Scientist: The target is sarcosine oxidase subunit gamma from Alphaproteobacteria.

Target sequence: MDAPASAGDWRYTAQGGRSEATFWGQGERPMMRLRCPADRRGVILSLPESGLPRPLVTIRTETTTRTLAMQPAGGEMILALGTEDALLDAMALSKGRFAVETQGLPPLIVPSWAEISRVIEDCR

Starting binder sequence: MPRKSREEILEFAKENPQAFRVAIILFMYLFEYNGGGSEEEMREQLIEFLSSYIPEFEAEEAAQ

Predicted complex (target, then binder):
Amino acid sequence: MDAPASAGDWRYTAQGGRSEATFWGQGERPMMRLRCPADRRGVILSLPESGLPRPLVTIRTETTTRTLAMQPAGGEMILALGTEDALLDAMALSKGRFAVETQGLPPLIVPSWAEISRVIEDCR
Amino acid sequence: MPRKSREEILEFAKENPQAFRVAIILFMYLFEYNGGGSEEEMREQLIEFLSSYIPEFEAEEAAQ
Repeated sequence: MDAPASAGDWRYTAQGGRSEATFWGQGERPMMRLRCPADRRGVILSLPESGLPRPLVTIRTETTTRTLAMQPAGGEMILALGTEDALLDAMALSKGRFAVETQGLPPLIVPSWAEISRVIEDCR
Repeated sequence: MPRKSREEILEFAKENPQAFRVAIILFMYLFEYNGGGSEEEMREQLIEFLSSYIPEFEAEEAAQ
């Protein structure tokens, strides 16, 4: 993990029992979201549309690398993780940053800021 | 678009209980996001969703 983090900021919002952390890139572009729905059944990760119908995403943290399939939904690509999935902890606890490499999109390097941990804890 | 049969969906759930739980989480999120619906509509859409989800789970497993 030696590339610099992509420019942007995580922002946390919570409303109506839902919470969300969004990484806002340059030009106020949402580049990644983690959401806890109101029923807290699982964490939803979303990325921008890639142009592919079934893109794979590889998430590279300091401790683990996982490849997961995403689904199209409402102009973005999404996947679900169980609330106790170790990948959530790996993303939150990655030293400084982690990488998100999605088929059809440029690689994204995001900082492991407290907003990520906050959404995860909201869902647990 | 390939469809999994009811029997193939049941076998997937039996053999992959955690992945099935994740599929249900994702379905419920999408169903609510799209405005929900009747229980009959939910049941019909869930079967269609699972028919698509299982091939994607299999691709995910092959990539590990």

All structures and effects on binding described here are computed predictions, not laboratory measurements.

What happens on changing Leu26 to Phe in the binder's second helix?

Colleague: Predicted binding is reduced. Leu26 rests against target Gln71, Ile78 and Ala80, whereas with Phe the binder cannot be placed reliably. The rigid ring may fit these strands poorly.

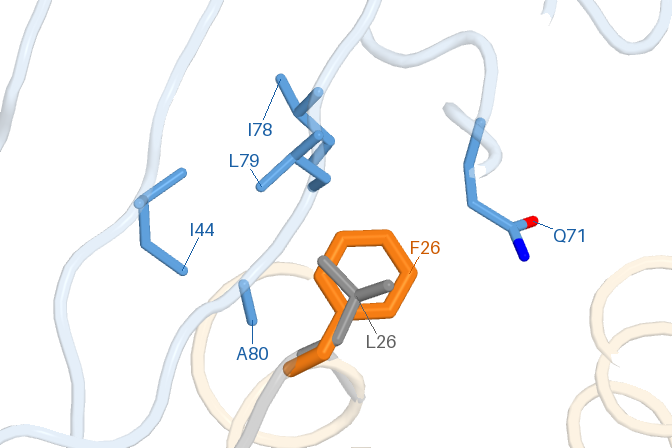
Leu26 to Phe, overlaid on the earlier pose near target Gln71, Ile78 and Ala80, with the old side chain gray, the new orange and target residues blue. Throughout, dashed lines are the polar contacts of just the one model drawn; the description keeps to bonds found in a majority of the models.

Scientist: And binder Leu26 to Trp?

Colleague: That is also computed to be unfavorable. Leucine's contacts give way to an uncertain placement, again suggesting limited room for a ring.

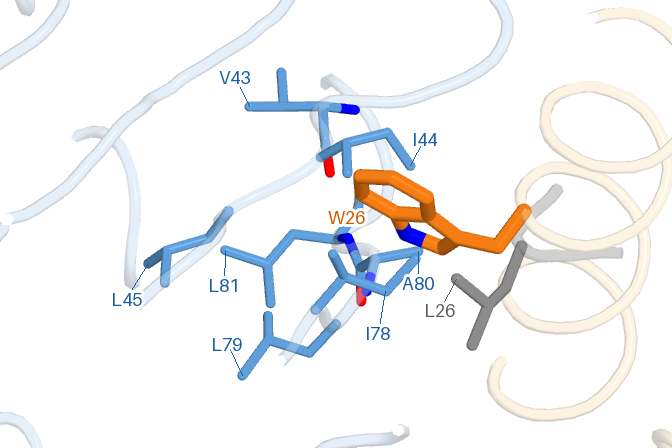
Leu26 to Trp, overlaid on the earlier pose near target Ile44, Ile78 and Ala80.

Scientist: What about Leu30 to Phe in the binder's second helix, with Glu60 to Ser in its third?

Colleague: The pair is disfavored by the calculation. Leu30 normally meets target Ile78, while Glu60 touches target Leu68 and hydrogen-bonds to the backbone of target Ala69. The variant has no dependable arrangement, and neither change can be blamed alone.

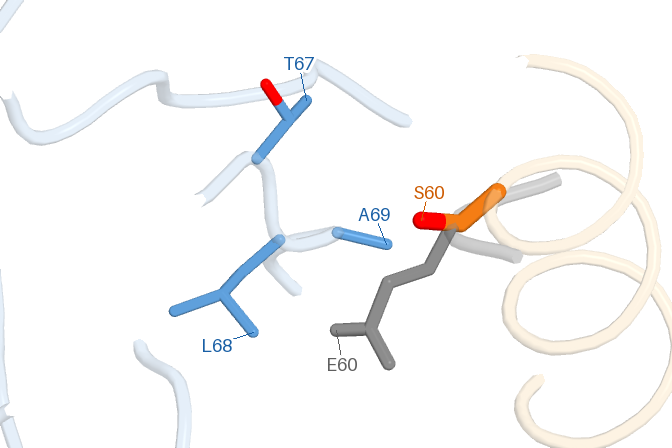
Glu60 to Ser, overlaid on the earlier pose beside target Thr67, Leu68 and Ala69.

Scientist: How does binder Leu30 to Tyr fare by itself?

Colleague: It is expected to reduce affinity. The docking becomes uncertain, perhaps because a larger ring with a polar tip suits target Ile78 less well than leucine does.

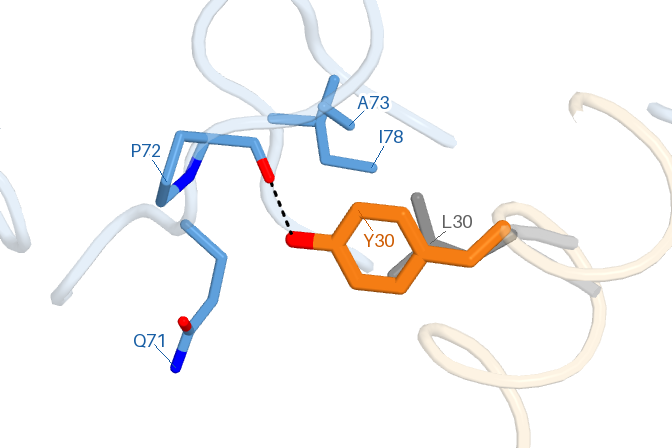
Leu30 to Tyr near target Gln71, Ala73 and Ile78.

Scientist: Suppose the binder takes Met28 to Leu, in its second helix, with Glu60 to Ala?

Colleague: Predicted binding is greatly improved, and this becomes the working design. Met28 only grazes target Arg41, whereas Leu28 settles against it. Ala60 gives up the hydrogen bond but lies against target Leu68 and Ala69, and binder Leu26 gains target Leu79. Closer nonpolar packing may explain the gain, though this variant cannot divide the credit.

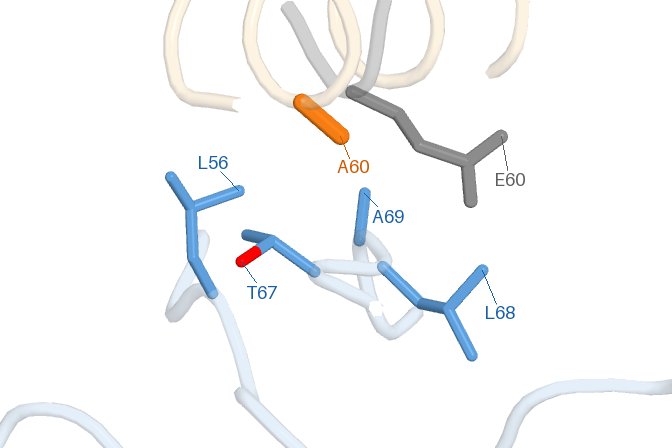
Glu60 to Ala beside target Leu56, Leu68 and Ala69.

Scientist: What does Ala59 to Tyr do in the binder's third helix?

Colleague: It is expected to enhance affinity substantially, so the working design keeps it. Alanine scarcely reaches target Leu56, while tyrosine lies against it, probably covering exposed hydrophobic surface.

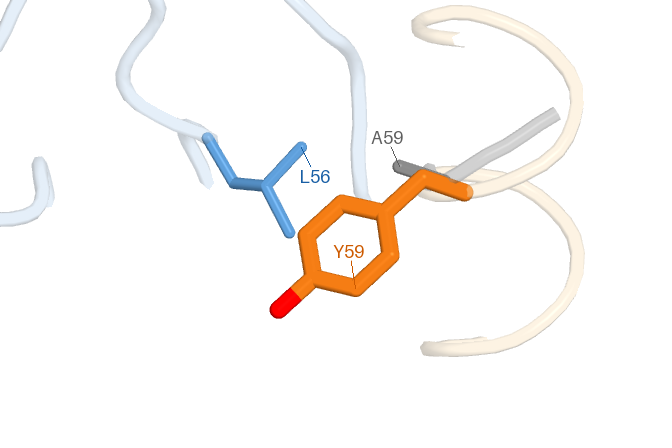
Ala59 to Tyr beside target Leu56.

Scientist: In that same helix, what about Phe49 to Arg with Glu56 to His?

Colleague: The calculation strongly disfavors them. Binder Phe49 skims target Gln71 and binder Glu56 leans on target Arg54, but the variant finds no reliable position. Added positive charge and a lost acid near that arginine could both matter.

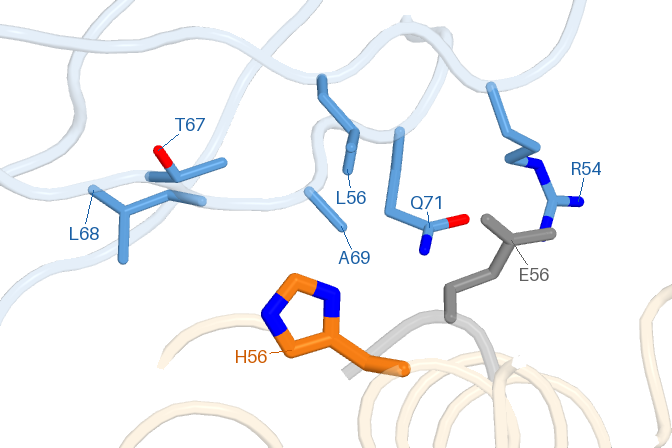
Glu56 to His, overlaid on the earlier pose near target Arg54 and Gln71.

Scientist: And Tyr53 to Glu, also in the binder's third helix?

Colleague: Predicted binding is sharply reduced. Tyr53 only brushes target Gln71, yet with Glu the placement becomes doubtful. So slight a contact doesn't explain the result.

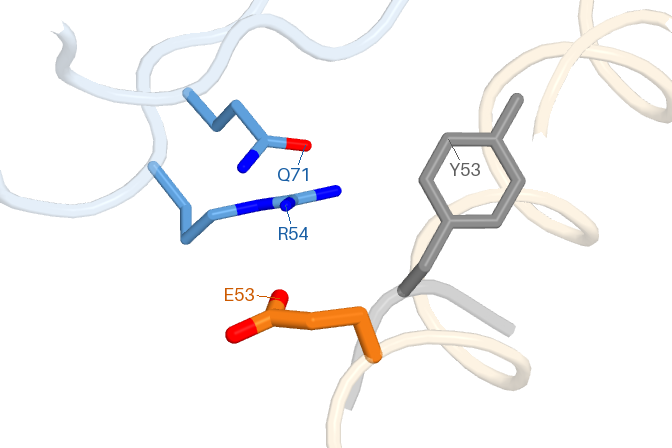
Tyr53 to Glu near target Arg54 and Gln71.

Scientist: What happens with binder Leu26 to Ile?

Colleague: It is computed to be highly unfavorable. Leucine sits against target Ile78, Leu79 and Ala80, while its isomer yields no trustworthy complex. Together with the aromatic variants, this suggests that shape matters as well as size, since isoleucine branches closer to the backbone.

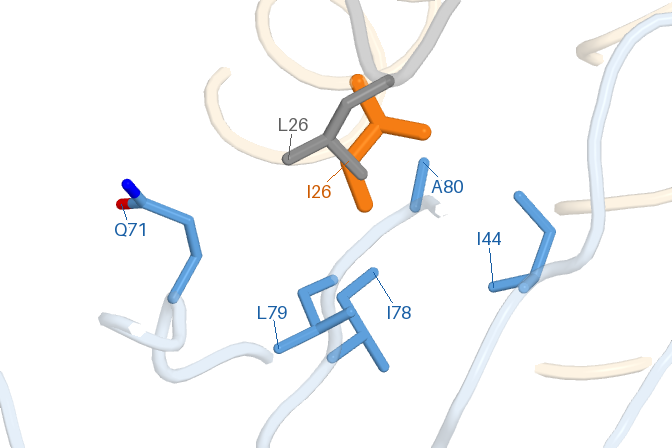
Leu26 to Ile beside target Ile78, Leu79 and Ala80.

Scientist: How about Leu26 to Met with Ala63 to Leu, at the end of the binder's third helix?

Colleague: They are expected to reduce affinity considerably. Met26 reaches target Gln71 but loses target Ile78, and Leu63, like alanine, hardly meets target Leu56 and Thr67. Binder Leu30 gains target Ala73, but binder Tyr29 and Ala60 lose target Pro37 and Ala69, respectively. Those losses may outweigh the gains, though neither change is isolated.

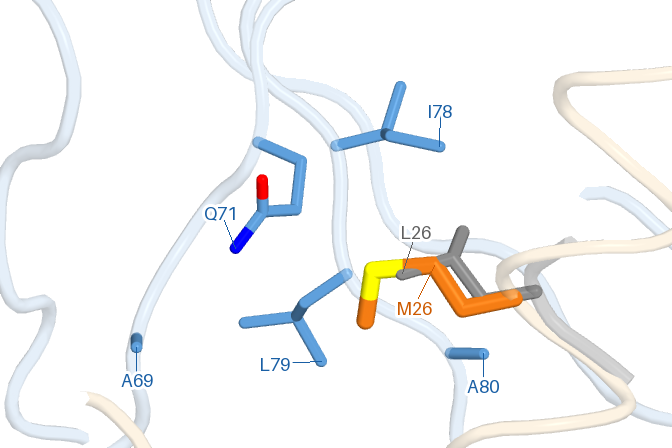
Leu26 to Met among target Gln71, Ile78, Leu79 and Ala80.

Scientist: What if Val22 to Ala, in the binder's second helix, accompanies Ala63 to Asp?

Colleague: Predicted binding is reduced. Ala22 retains little of valine's contact with target Ala80, although binder Ile25 now meets that residue. Asp63 touches target Leu56, and binder Ala60 loses target Ala69. Either thinner packing or a charge against leucine could be responsible.

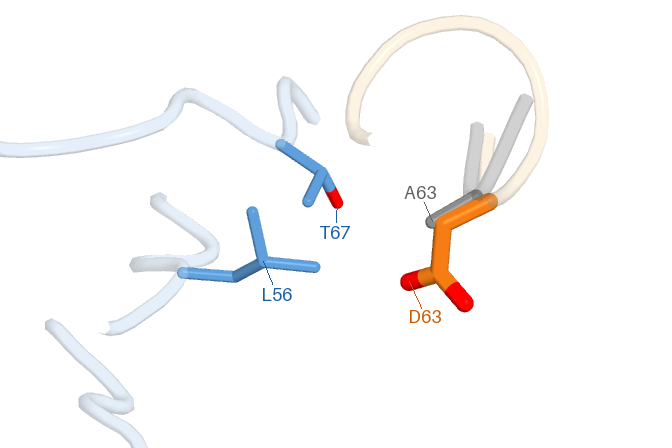
Ala63 to Asp near target Leu56 and Thr67.

Scientist: And binder Val22 to Phe with Leu28 to Asp?

Colleague: That combination is heavily disfavored by the calculation. The old side chains meet target Ala80 and Arg41, respectively, while the new complex is too uncertain to interpret. Phenylalanine might crowd the surface, and aspartate tends to weaken helices.

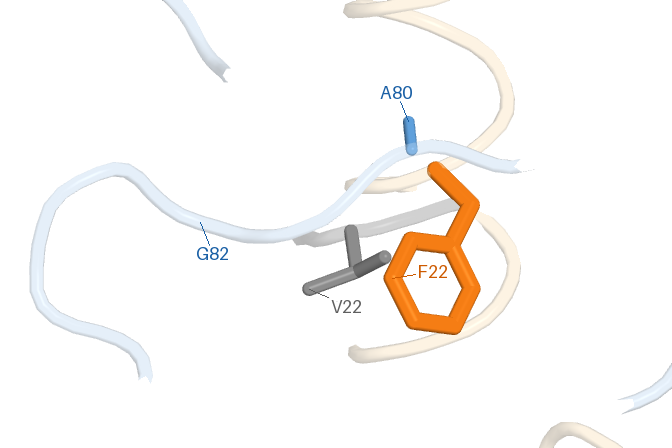
Val22 to Phe beside target Ala80 and Gly82.

Scientist: What about pairing binder Leu30 to Tyr with Glu56 to Ser?

Colleague: The pair is computed to be very unfavorable. Contacts with target Ile78 and Arg54 give way to an unresolved arrangement. Tyr30 is already disfavored alone in the starting binder, so serine's share is unclear.

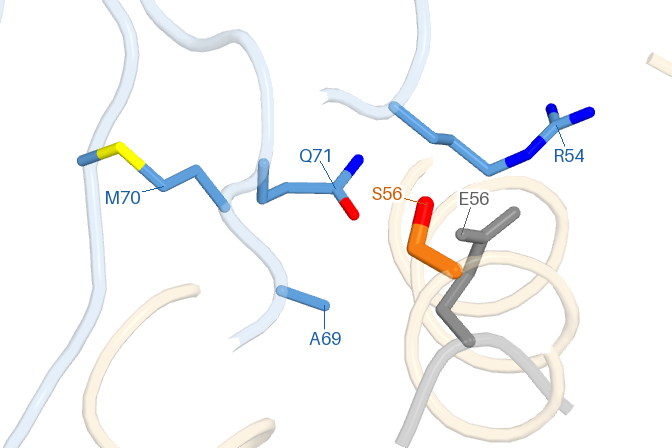
Glu56 to Ser near target Arg54 and Gln71.

Scientist: How does binder Val22 to Asn fare?

Colleague: It is strongly favored by the calculation and joins the working design. Asn22 keeps valine's contact with target Ala80, adds target Leu81, and hydrogen-bonds to the target's Asp85 and Gly82 backbone. Its compact amide seems to satisfy polar partners that Val, Ala and Phe side chains cannot. Binder Gln18 and Ile25 also gain target Asp85 and Ala80, respectively, while binder Ala60 trades target Ala69 for Thr67.

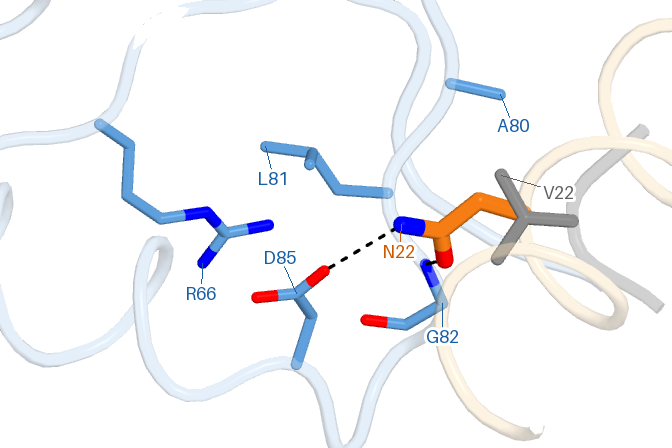
Val22 to Asn with target Ala80, Leu81, Gly82 and Asp85.

Scientist: What about Arg21 to Thr in the binder's second helix, with Glu44 to Arg in its third?

Colleague: Predicted binding is markedly reduced. Arg21 forms a salt bridge with target Glu84, whereas Thr21 has no lasting contact. Binder position 44 has none with either residue, so the lost bridge is the likelier cause, though Arg44 could act indirectly.

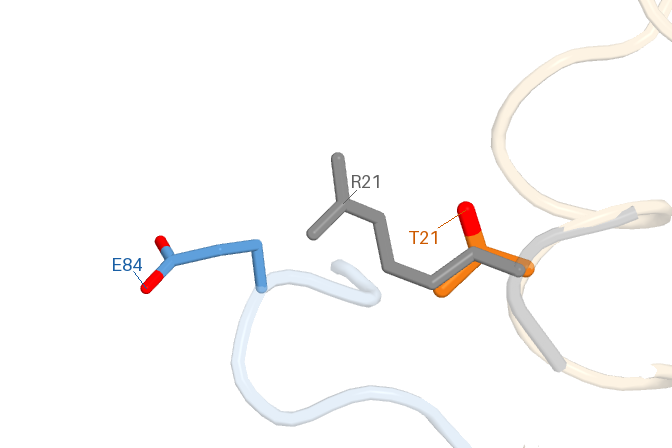
Arg21 to Thr beside target Glu84.

Scientist: And binder Ala60 to Leu?

Colleague: That is expected to reduce affinity greatly. Alanine fits against target Thr67 and Leu68, while leucine meets target Leu56 and Leu68. Binder Tyr59 loses target Leu56, and binder Gln64 loses target Arg66 and Thr67, suggesting that the bulkier residue displaces its neighbors.

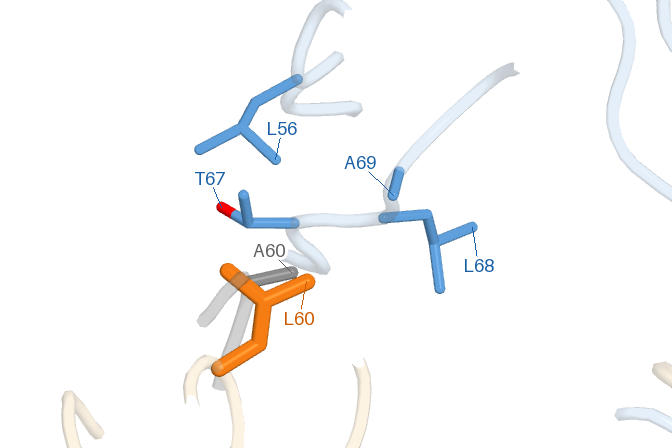
Ala60 to Leu among target Leu56, Thr67 and Leu68.

Scientist: What does binder Ala60 to Glu, restoring the starting residue, do?

Colleague: It is computed to be strongly unfavorable. The binder shifts, leaving Glu60 in only glancing contact with target Thr64, Thr65 and Arg66, and binder Tyr59 and Gln64 lose the same contacts as with leucine. This isolates alanine's advantage in the working design, probably its small size.

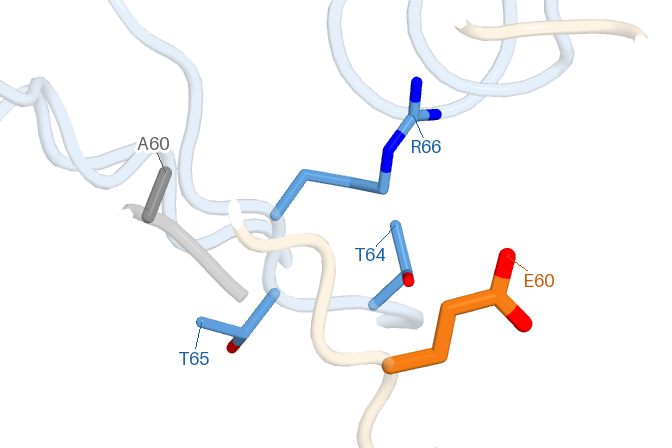
Ala60 to Glu, with the old binder overlaid on the new pose near target Thr64, Thr65 and Arg66.

Scientist: Which design ranks best overall?

Colleague: The binder combining Val22 to Asn, Met28 to Leu, Ala59 to Tyr and Glu60 to Ala. Its predicted binding is greatly improved over the start, and its interface is modelled with confidence.

Its sequence is: MPRKSREEILEFAKENPQAFRNAIILFLYLFEYNGGGSEEEMREQLIEFLSSYIPEFEYAEAAQ

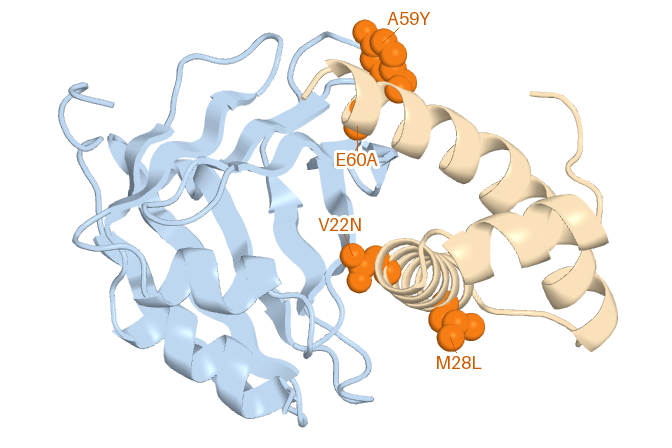
The whole final complex, with the target pale blue, the binder pale orange and side chains that differ from the start as orange spheres.

Scientist: So what does this target want from a binder?

Colleague: The predictions favor a closely fitted nonpolar center with polar edges. On the binder's second helix, Ile25, Leu26 and Leu30 cover the target strand bearing Ile78 and Ala80, while binder Leu28 meets target Arg41. Binder Tyr29 supplies both a ring for packing and a hydrogen bond to target Arg35. Toward the target's acidic loop at Glu84 and Asp85, the favored binder offers hydrogen-bonding amides at 18 and 22 and a positive arginine at 21.

On the third helix, the calculations favor aromatic Tyr59 against target Leu56 and small Ala60 against target Thr67 and Leu68. They are flanked by binder Glu56 at target Arg54 and the binder's terminal Gln64, which hydrogen-bonds to the backbone of target Thr65.

In the binder, the predictions argue against rings or isoleucine at 26, tyrosine at 30, glutamate at 53, and leucine or glutamate at 60. Removing Arg21 or Glu56 also looks risky, though that evidence comes only from paired changes.